A binder for this site on a blue (type 1) copper domain-containing protein from unclassified Acidobacteriota had to reconcile two kinds of chemistry. Aromatic and aliphatic side chains offered surface to bury, but among them lay charged and polar groups, which are costly to cover without a partner.

Target sequence: MLRVFLLVSWILYTMASPATSFAGEIQGRVSIIQGLTKERVVLPTYQVRGMSVPAKQEEKTSIDEFSRVAVYLELAAKAPAPEASKATLAQRNQRFEPELLIVPVGTTVSFPNSDPIFHNIFSLSKAKQFDLGYYPAGETRTVKFEKAGIVQVYCHIHTDMNAAIVVAPSAWHAQPGPDGKFVLRDVPGGTQEVVVWHKAAGFIRKKIQVPESGSVEVSFDVPVLEKEGVR

The starting design was a 76-residue minibinder with three helices: MRYRGRSDAQTLRNMDELERRLRAALRALPEGATGEDLVDAQERVEEQLNEDTGDDVEDLLAFFDDVLARDYRRRR

Modelled complex:
Amino acid sequence: MLRVFLLVSWILYTMASPATSFAGEIQGRVSIIQGLTKERVVLPTYQVRGMSVPAKQEEKTSIDEFSRVAVYLELAAKAPAPEASKATLAQRNQRFEPELLIVPVGTTVSFPNSDPIFHNIFSLSKAKQFDLGYYPAGETRTVKFEKAGIVQVYCHIHTDMNAAIVVAPSAWHAQPGPDGKFVLRDVPGGTQEVVVWHKAAGFIRKKIQVPESGSVEVSFDVPVLEKEGVR
Amino acid sequence: MRYRGRSDAQTLRNMDELERRLRAALRALPEGATGEDLVDAQERVEEQLNEDTGDDVEDLLAFFDDVLARDYRRRR
């Protein structure tokens, strides 16, 4: 009798031990402490099949810098493979939309040309190198991203068109809201590395201790400034 | 056309030169280059090409698209 109760108790305890499904929360904030996006001059237009199109896009001084921030966890590479993912990086108004796309490893990204002119898309990034050639309005090309990293994408014709695809190495990623706040939920307890990436400022990394339940706070100033004077 | 002054062949050569210079400039950036460094490199390439060729950017872009559209129609 006593041996049977101990075995049943141990089995029930083991079967209930997915208490490791309880995990911490990271509550974060990103602060943009100086201007990161350059102001651009309004450029002349040119004609394509009777349509007036700008030679370059005007860059607005009130651009939401948080839409240019990616946040993710750098975790050990053994995370379960995500389901096959699809995303879109459109070409419209001579811009990539969005200018920052965050996708998990294994995602196929579609690049529809929604402009009345030819576009090209290429990348020289170590994570993925490709050139899709030139294609007209209404056509779509695709790329599968199988390696984590930052993929910068460009157009040969419109040299001010660029975007970044952040190929996330884990399931934990976010963009800050308009207030700079972000939340990463269901994070495994222990030491984690939070990565903030901004197109103009690069990487900022912090190691934090995530509780097995409850929350931890983290803050990032973007860009990282050299301290005034000698330290 | 009086405001152009180049052939389709010259337009294609200018496109090839732009592509070559842009790829070279992007490859020359150090590891850890920021997105603003990339934009600056692109702007320098475009400015230097326009100086070297004497082309108006608007006319060059219109020519590129027109040449591509004609070539695409021929292949269909």
């Amino acid at each position: 009798m006593l041996r049977v109760f101990l075995l049943v108790s141990w089995i029930l305890y083991t079967m209930a031990s997915p208490a490791t499904s309880f995990a911490g929360e990271i509550q974060g904030r990103v602060s943009i402490i100086q201007g990161l996006t350059k102001e651009r001059v309004v450029l002349p237009t040119y004609q394509v099949r009777g349509m007036s199109v700008p030679a370059k896009q005007e860059e607005k001084t009130s651009i939401d810098e948080f839409s240019r921030v990616a946040v993710y966890l750098e975790l050990a590479a053994k995370a379960p493979a995500p389901e096959a993912s699809k995303a879109t990086l459109a070409q419209r108004n001579q811009r990539f939309e969005p200018e920052l796309l965050i996708v998990p490893v294994g995602t196929t990204v579609s690049f529809p040309n929604s402009d009345p002119i030819f576009h090209n898309i290429f990348s020289l990034s170590k994570a993925k190198q490709f050139d899709l050639g030139y294609y007209p309005a209404g056509e779509t090309r695709t790329v599968k991203f199988e390696k984590a990293g930052i993929v910068q994408v460009y157009c040969h014709i419109h040299t001010d068109m660029n975007a970044a695809i952040v190929v996330a190495p884990s399931a934990w990623h976010a963009q800050p809201g308009p207030d700079g706040k972000f939340v990463l939920r269901d994070v495994p307890g222990g030491t984690q590395e939070v990565v903030v990436w901004h197109k103009a400022a690069g990487f900022i990394r912090k190691k934090i201790q995530v509780p097995e339940s409850g929350s931890v706070e983290v803050s990032f100033d973007v860009p990282v400034l050299e301290k005034e004077g000698v330290r | 056309m009086r405001y152009r002054g180049r052939s389709d062949a010259q337009t294609l050569r200018n496109m090839d030169e732009l592509e070559r210079r842009l790829r070279a400039a992007l490859r020359a950036l150090p590891e850890g280059a920021t997105g603003e460094d990339l934009v600056d490199a692109q702007e320098r390439v475009e400015e230097q090409l326009n100086e070297d060729t004497g082309d108006d950017v608007e006319d060059l872009l219109a020519f590129f698209d027109d040449v591509l559209a004609r070539d695409y129609r021929r292949r269909r």

All structures and binding outcomes here came from a predictive model, not from measurement. Each round made substitutions in the reference, the best binder so far, initially the starting design.

## Round 1: positions 23 and 39

The substitutions were R to W at position 23 (helix 1) and V to T at 39 (helix 2). R23 had lain against target F122 and L124, bonding to D131 and H156; V39 only grazed the target. The variant was less likely to bind, by the model, and was discarded. No reliable placement emerged, though tryptophan's bulk or the lost salt bridge could have mattered.

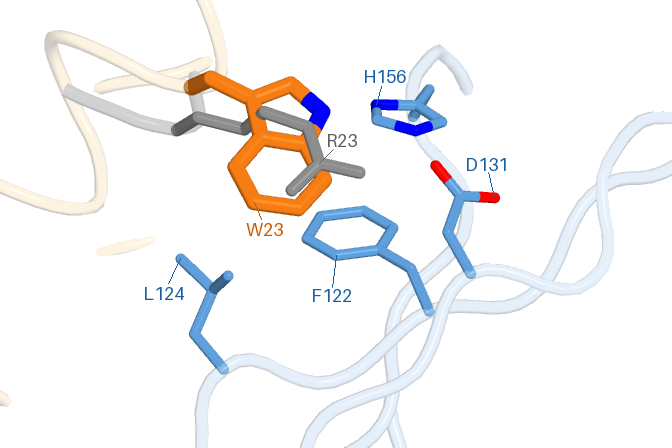
R to W at binder position 23 near target F122, L124, D131 and H156, with the old side chain gray, the new orange and the target blue. Throughout, dashed lines are the polar contacts of just the one model drawn; the text goes by what most predictions agree on, which may be fewer bonds.

## Round 2: positions 36, 58 and 65

This round combined E to L at loop position 36 with E to M at 58 and D to W at 65, both in helix 3. E36 had touched target K38 and A200, and E58 target P44 and Y46. D65 had met target V48, I117, R49 and the F118 backbone. The model rated binding far less likely, so the reference stood. The complex was unresolved; tryptophan may have crowded position 65.

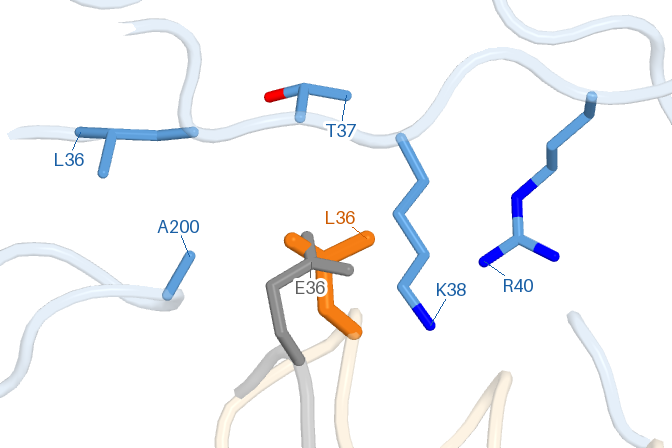
E to L at position 36, overlaid on the earlier pose, near target T37, K38, R40 and A200.

## Round 3: positions 19, 22 and 46

Helix 1 received E to L at position 19 and L to I at 22, and helix 2 E to G at 46. E19 had hydrogen-bonded to target Y134, L22 had touched target F122, H156 and T159, and E46 had bonded to target K56 and T159. Binding became less likely in the model, and nothing was kept. Without a dependable structure, lost hydrogen bonds and glycine's weakening of a helix remained possible causes.

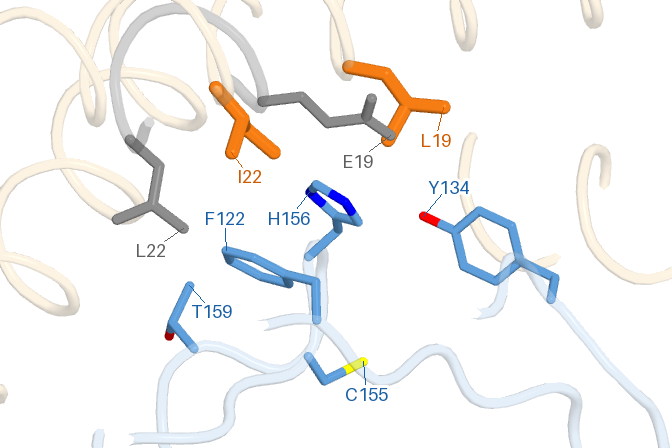
E to L at position 19 and L to I at 22, near target F122, Y134, H156 and T159.

## Round 4: positions 31 and 58

E to R at loop position 31 accompanied E to L at 58. The glutamates had respectively paired with target K126 and rested on target P44 and Y46. By the model, this variant was much less likely to bind, and it was dropped. Its placement was uncertain, but arginine facing lysine would plausibly turn attraction into repulsion.

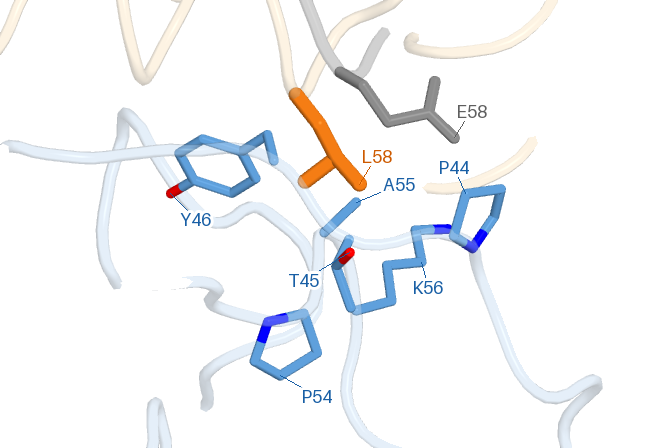
E to L at position 58, overlaid on the earlier pose, near target P44 and Y46.

## Round 5: positions 22 and 72

The changes were L to T at position 22 and Y to R at 72 (helix 3). L22 had covered target F122, H156 and T159; Y72 had lain on target F118 and P136, hydrogen-bonding to E139. The modelled likelihood of binding fell sharply, leaving the reference unchanged. No credible complex formed, perhaps because both substitutions put polar groups against nonpolar surface.

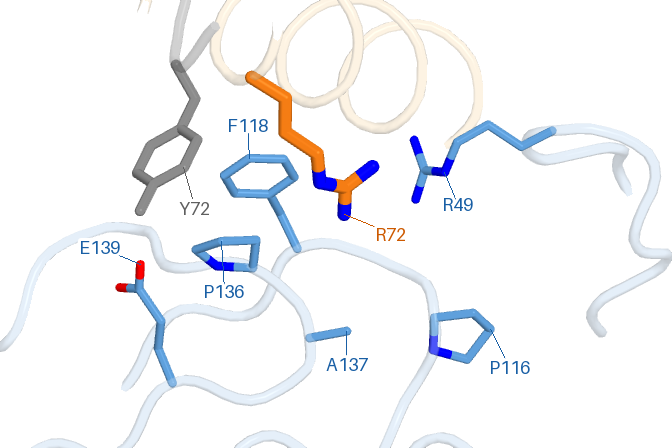
Y to R at position 72, overlaid on the earlier pose, near target F118, P136 and E139.

## Round 6: positions 23 and 61

R to H at position 23 was paired with L to I at 61 (helix 3). R23 had contacted target F122, L124, D131 and H156, and L61 target Y46, A55 and I157. The variant was more likely to bind, by the model, and became the reference. H23 gave up the D131 salt bridge but packed against the other three residues, still hydrogen-bonding to H156. I61 met target I157 and H158. A compact polar ring may have suited position 23, although neither substitution was tested alone.

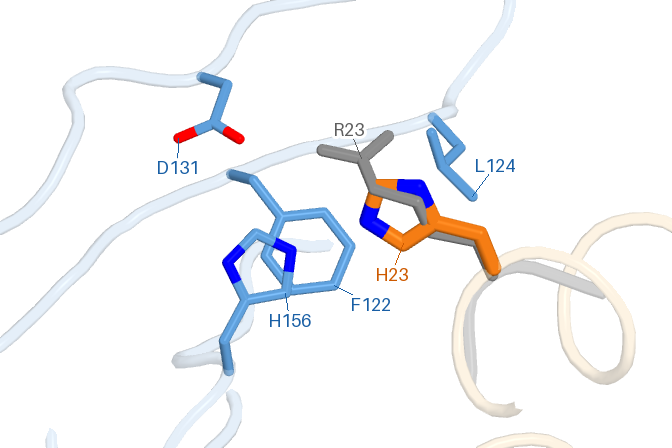
R to H at position 23, near target F122, L124, D131 and H156.

## Round 7: positions 19, 58 and 65

Here the substitutions were E to Q at position 19, E to M at 58 and D to N at 65. E19 had hydrogen-bonded to target Y134, E58 now barely reached target Y46, and D65 had formed a salt bridge with target R49. The model judged binding more likely, and all three were carried forward. Q19 and N65 lost those interactions, but N65 still met target V48, I117 and the F118 backbone. M58 settled on target P44 and Y46, and this nonpolar packing may have outweighed the losses. M58 had also appeared in round 2, so its company evidently mattered.

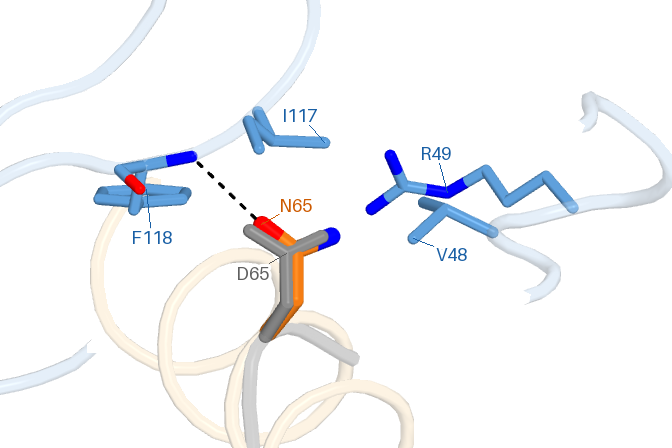
D to N at position 65, near target V48, R49, I117 and F118.

## Round 8: positions 19, 36 and 38

Q to E at position 19 came with E to Q at 36 and L to D at 38 (helix 2). Q19 had touched target H156, E36 target K38, and L38 target Y154 and N162. Binding was again more likely by the model, making this the reference. E19 regained its hydrogen bond to target Y134, while Q36 made little contact. D38 hydrogen-bonded to target Y154 and paired with K199. The two carboxylates probably helped by finding polar partners, though their shares were inseparable.

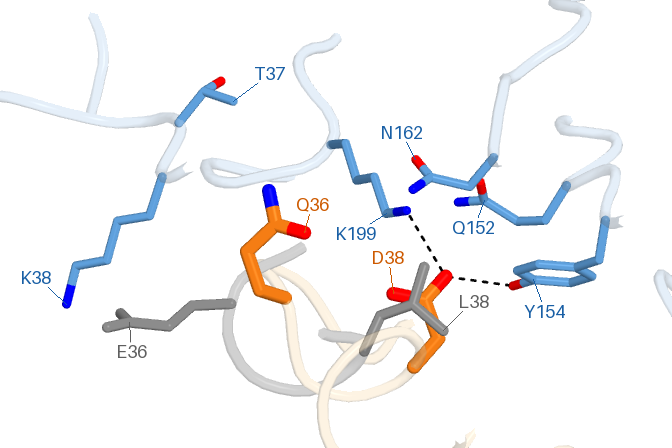
L to D at position 38 and E to Q at 36, near target K38, Y154, N162 and K199.

## Round 9: positions 19, 65 and 66

This variant carried E to H at position 19, N to F at 65 and D to E at 66. E19 had engaged target Y134 and H156, N65 had nestled against target V48 and I117, and D66 had brushed target R49. The model found it far less likely to bind, and it was set aside. It had no trustworthy placement; as in round 2, a ring at 65 may have been too large.

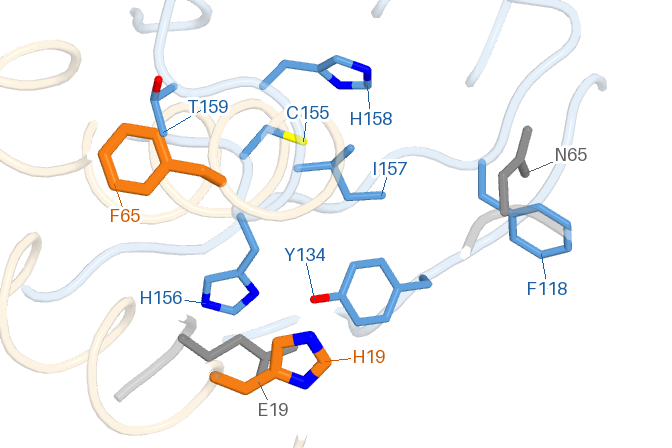
E to H at position 19 and N to F at 65, overlaid on the earlier pose, near target F118, Y134 and H156.

## Round 10: positions 26, 46 and 62

The substitutions were L to V at position 26 (helix 1), E to D at 46 and A to L at 62 (helix 3). L26 had spanned target F122, L124 and Y154, E46 had hydrogen-bonded to target T159, and A62 had touched target Y46. Predicted binding became much less likely, so none was retained. The binder shifted: V26 lost F122, D46 scarcely reached T159, and L62 found no stable contact. The two shortened side chains probably lacked reach.

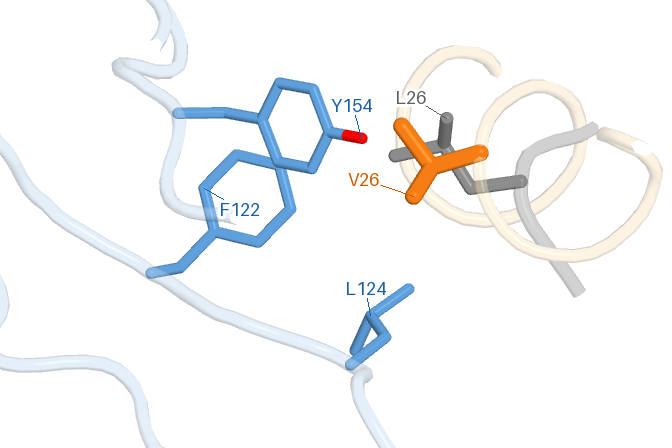
L to V at position 26, near target F122, L124 and Y154.

## Round 11: positions 27, 36 and 72

R to S at position 27 (helix 1) joined Q to V at 36 and Y to F at 72. R27 had rested on target L124, Q36 had skimmed target T37 and K38, and Y72 had hydrogen-bonded to target E139. The reference stayed, since this variant was less likely to bind in the model. F72 kept target F118 and P136 but lacked the hydroxyl for E139. V36 made no lasting contact, and both S27 and L26 largely lost target L124. Either the missing bond or thinner packing could have been responsible.

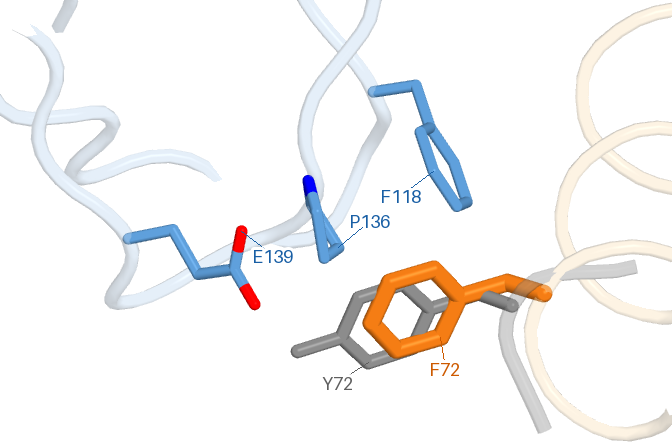
Y to F at position 72, near target F118, P136 and E139.

## Round 12: positions 19 and 46

E to D at position 19 was combined with E to K at 46. E19 had met target Y134 and H156, and E46 target T159. The model made binding far less likely, and both were rejected. Both hydrogen bonds survived, although D19 no longer packed on Y134. The contacts did not explain so large a drop.

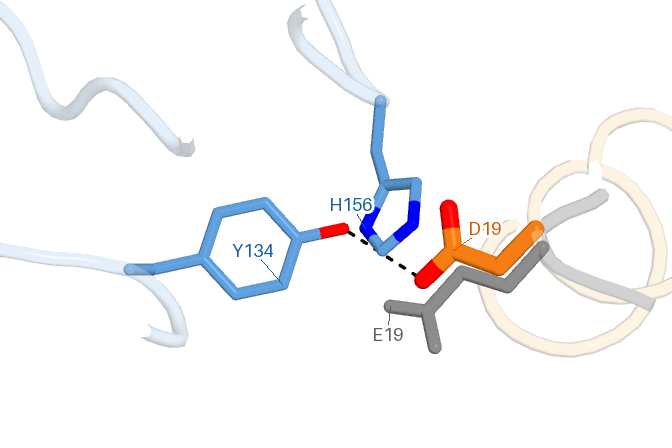
E to D at position 19, near target Y134 and H156.

## Round 13: positions 26, 65 and 76

The changes were L to V at position 26, N to R at 65 and R to P at terminal position 76. L26 had touched target F122, L124 and Y154, N65 target V48 and I117, and R76 had paired with target E139. Much less likely to bind by the model, the variant was abandoned. No convincing complex emerged, but arginine near target R49 could have been repelled, and proline could form no salt bridge.

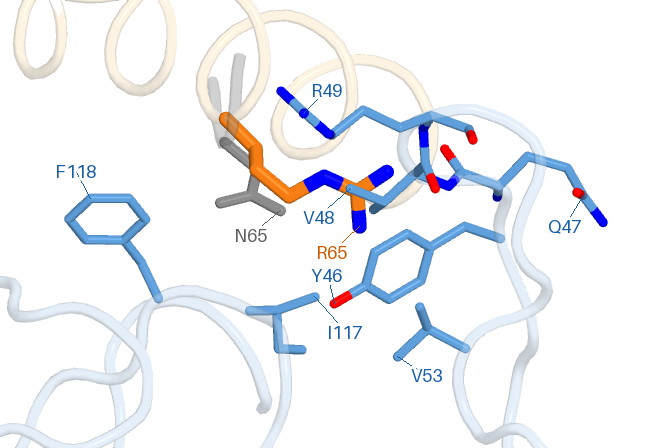
N to R at position 65, overlaid on the earlier pose, near target V48, R49, I117 and F118.

## Round 14: positions 43 and 58

E to D at position 43 (helix 2) accompanied M to D at 58. E43 had paired with target R40 while lying near the like-charged D160; M58 had covered target P44 and Y46. The model rated binding less likely, and the reference held. D43 kept the salt bridge and avoided D160, but D58 lost steady contact, and binder I61 and N65 lost target Y46 and V48 respectively. Looser packing along helix 3 was the likely cost.

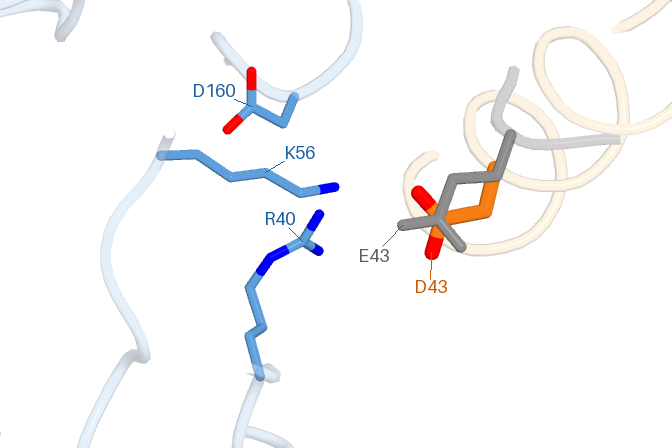
E to D at position 43, near target R40, K56 and D160.

## Round 15: positions 61 and 65

The substitutions were I to E at position 61 and N to E at 65. I61 had bridged target Y46 and I157, and N65 had touched target V48 and I117. Binding was far less likely by the model, and neither was kept. E65 gained a salt bridge to target R49 and a hydrogen bond to the F118 backbone, while E61 lost Y46. Placing charge against nonpolar I157 may have cost more than those bonds repaid.

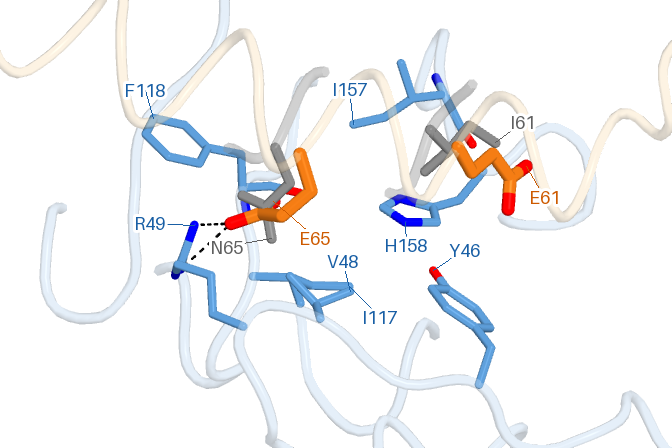
N to E at position 65 and I to E at 61, near target Y46, R49, F118 and I157.

## The resulting design

The best design was the round 8 reference, with H23, Q36, D38, M58, I61 and N65. By the model, it was far more likely to bind than the start, and its interface was confidently predicted.

Final sequence: MRYRGRSDAQTLRNMDELERRLHAALRALPEGATGQDDVDAQERVEEQLNEDTGDDVMDLIAFFNDVLARDYRRRR

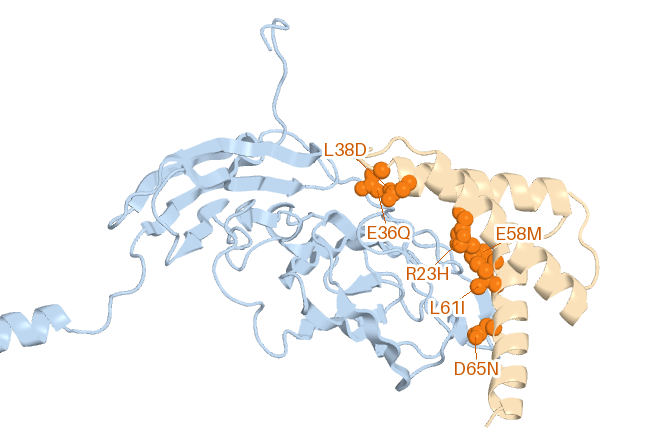
The final complex, with the target pale blue, the binder pale orange and side chains differing from the start as orange spheres.

## What the target favored

Because substitutions always came in groups, these preferences were inferences. The predictions favored nonpolar packing at the core: leucine at binder position 22 against target H156 and T159, leucine at 26 against F122, L124 and Y154, and methionine at 58 and isoleucine at 61 along P44, Y46 and I157. Binder F64 and L68, never varied, covered target Y134, I157 and F118.

Around this core they favored polar groups of matching reach: binder H23 for target H156, E19 for Y134, D38 for Y154 and K199, E46 for T159, and Y72 for E139. Binder E31 and an acid at 43 paired with target K126 and R40, and position 65 did best with a small polar side chain.

The predictions argued against bulky or long residues at binder position 65, tryptophan at 23, β-branched residues at 22 and 26, shorter side chains at 19 and 46, positive charge at 31 and 46, and acids in place of M58 or I61.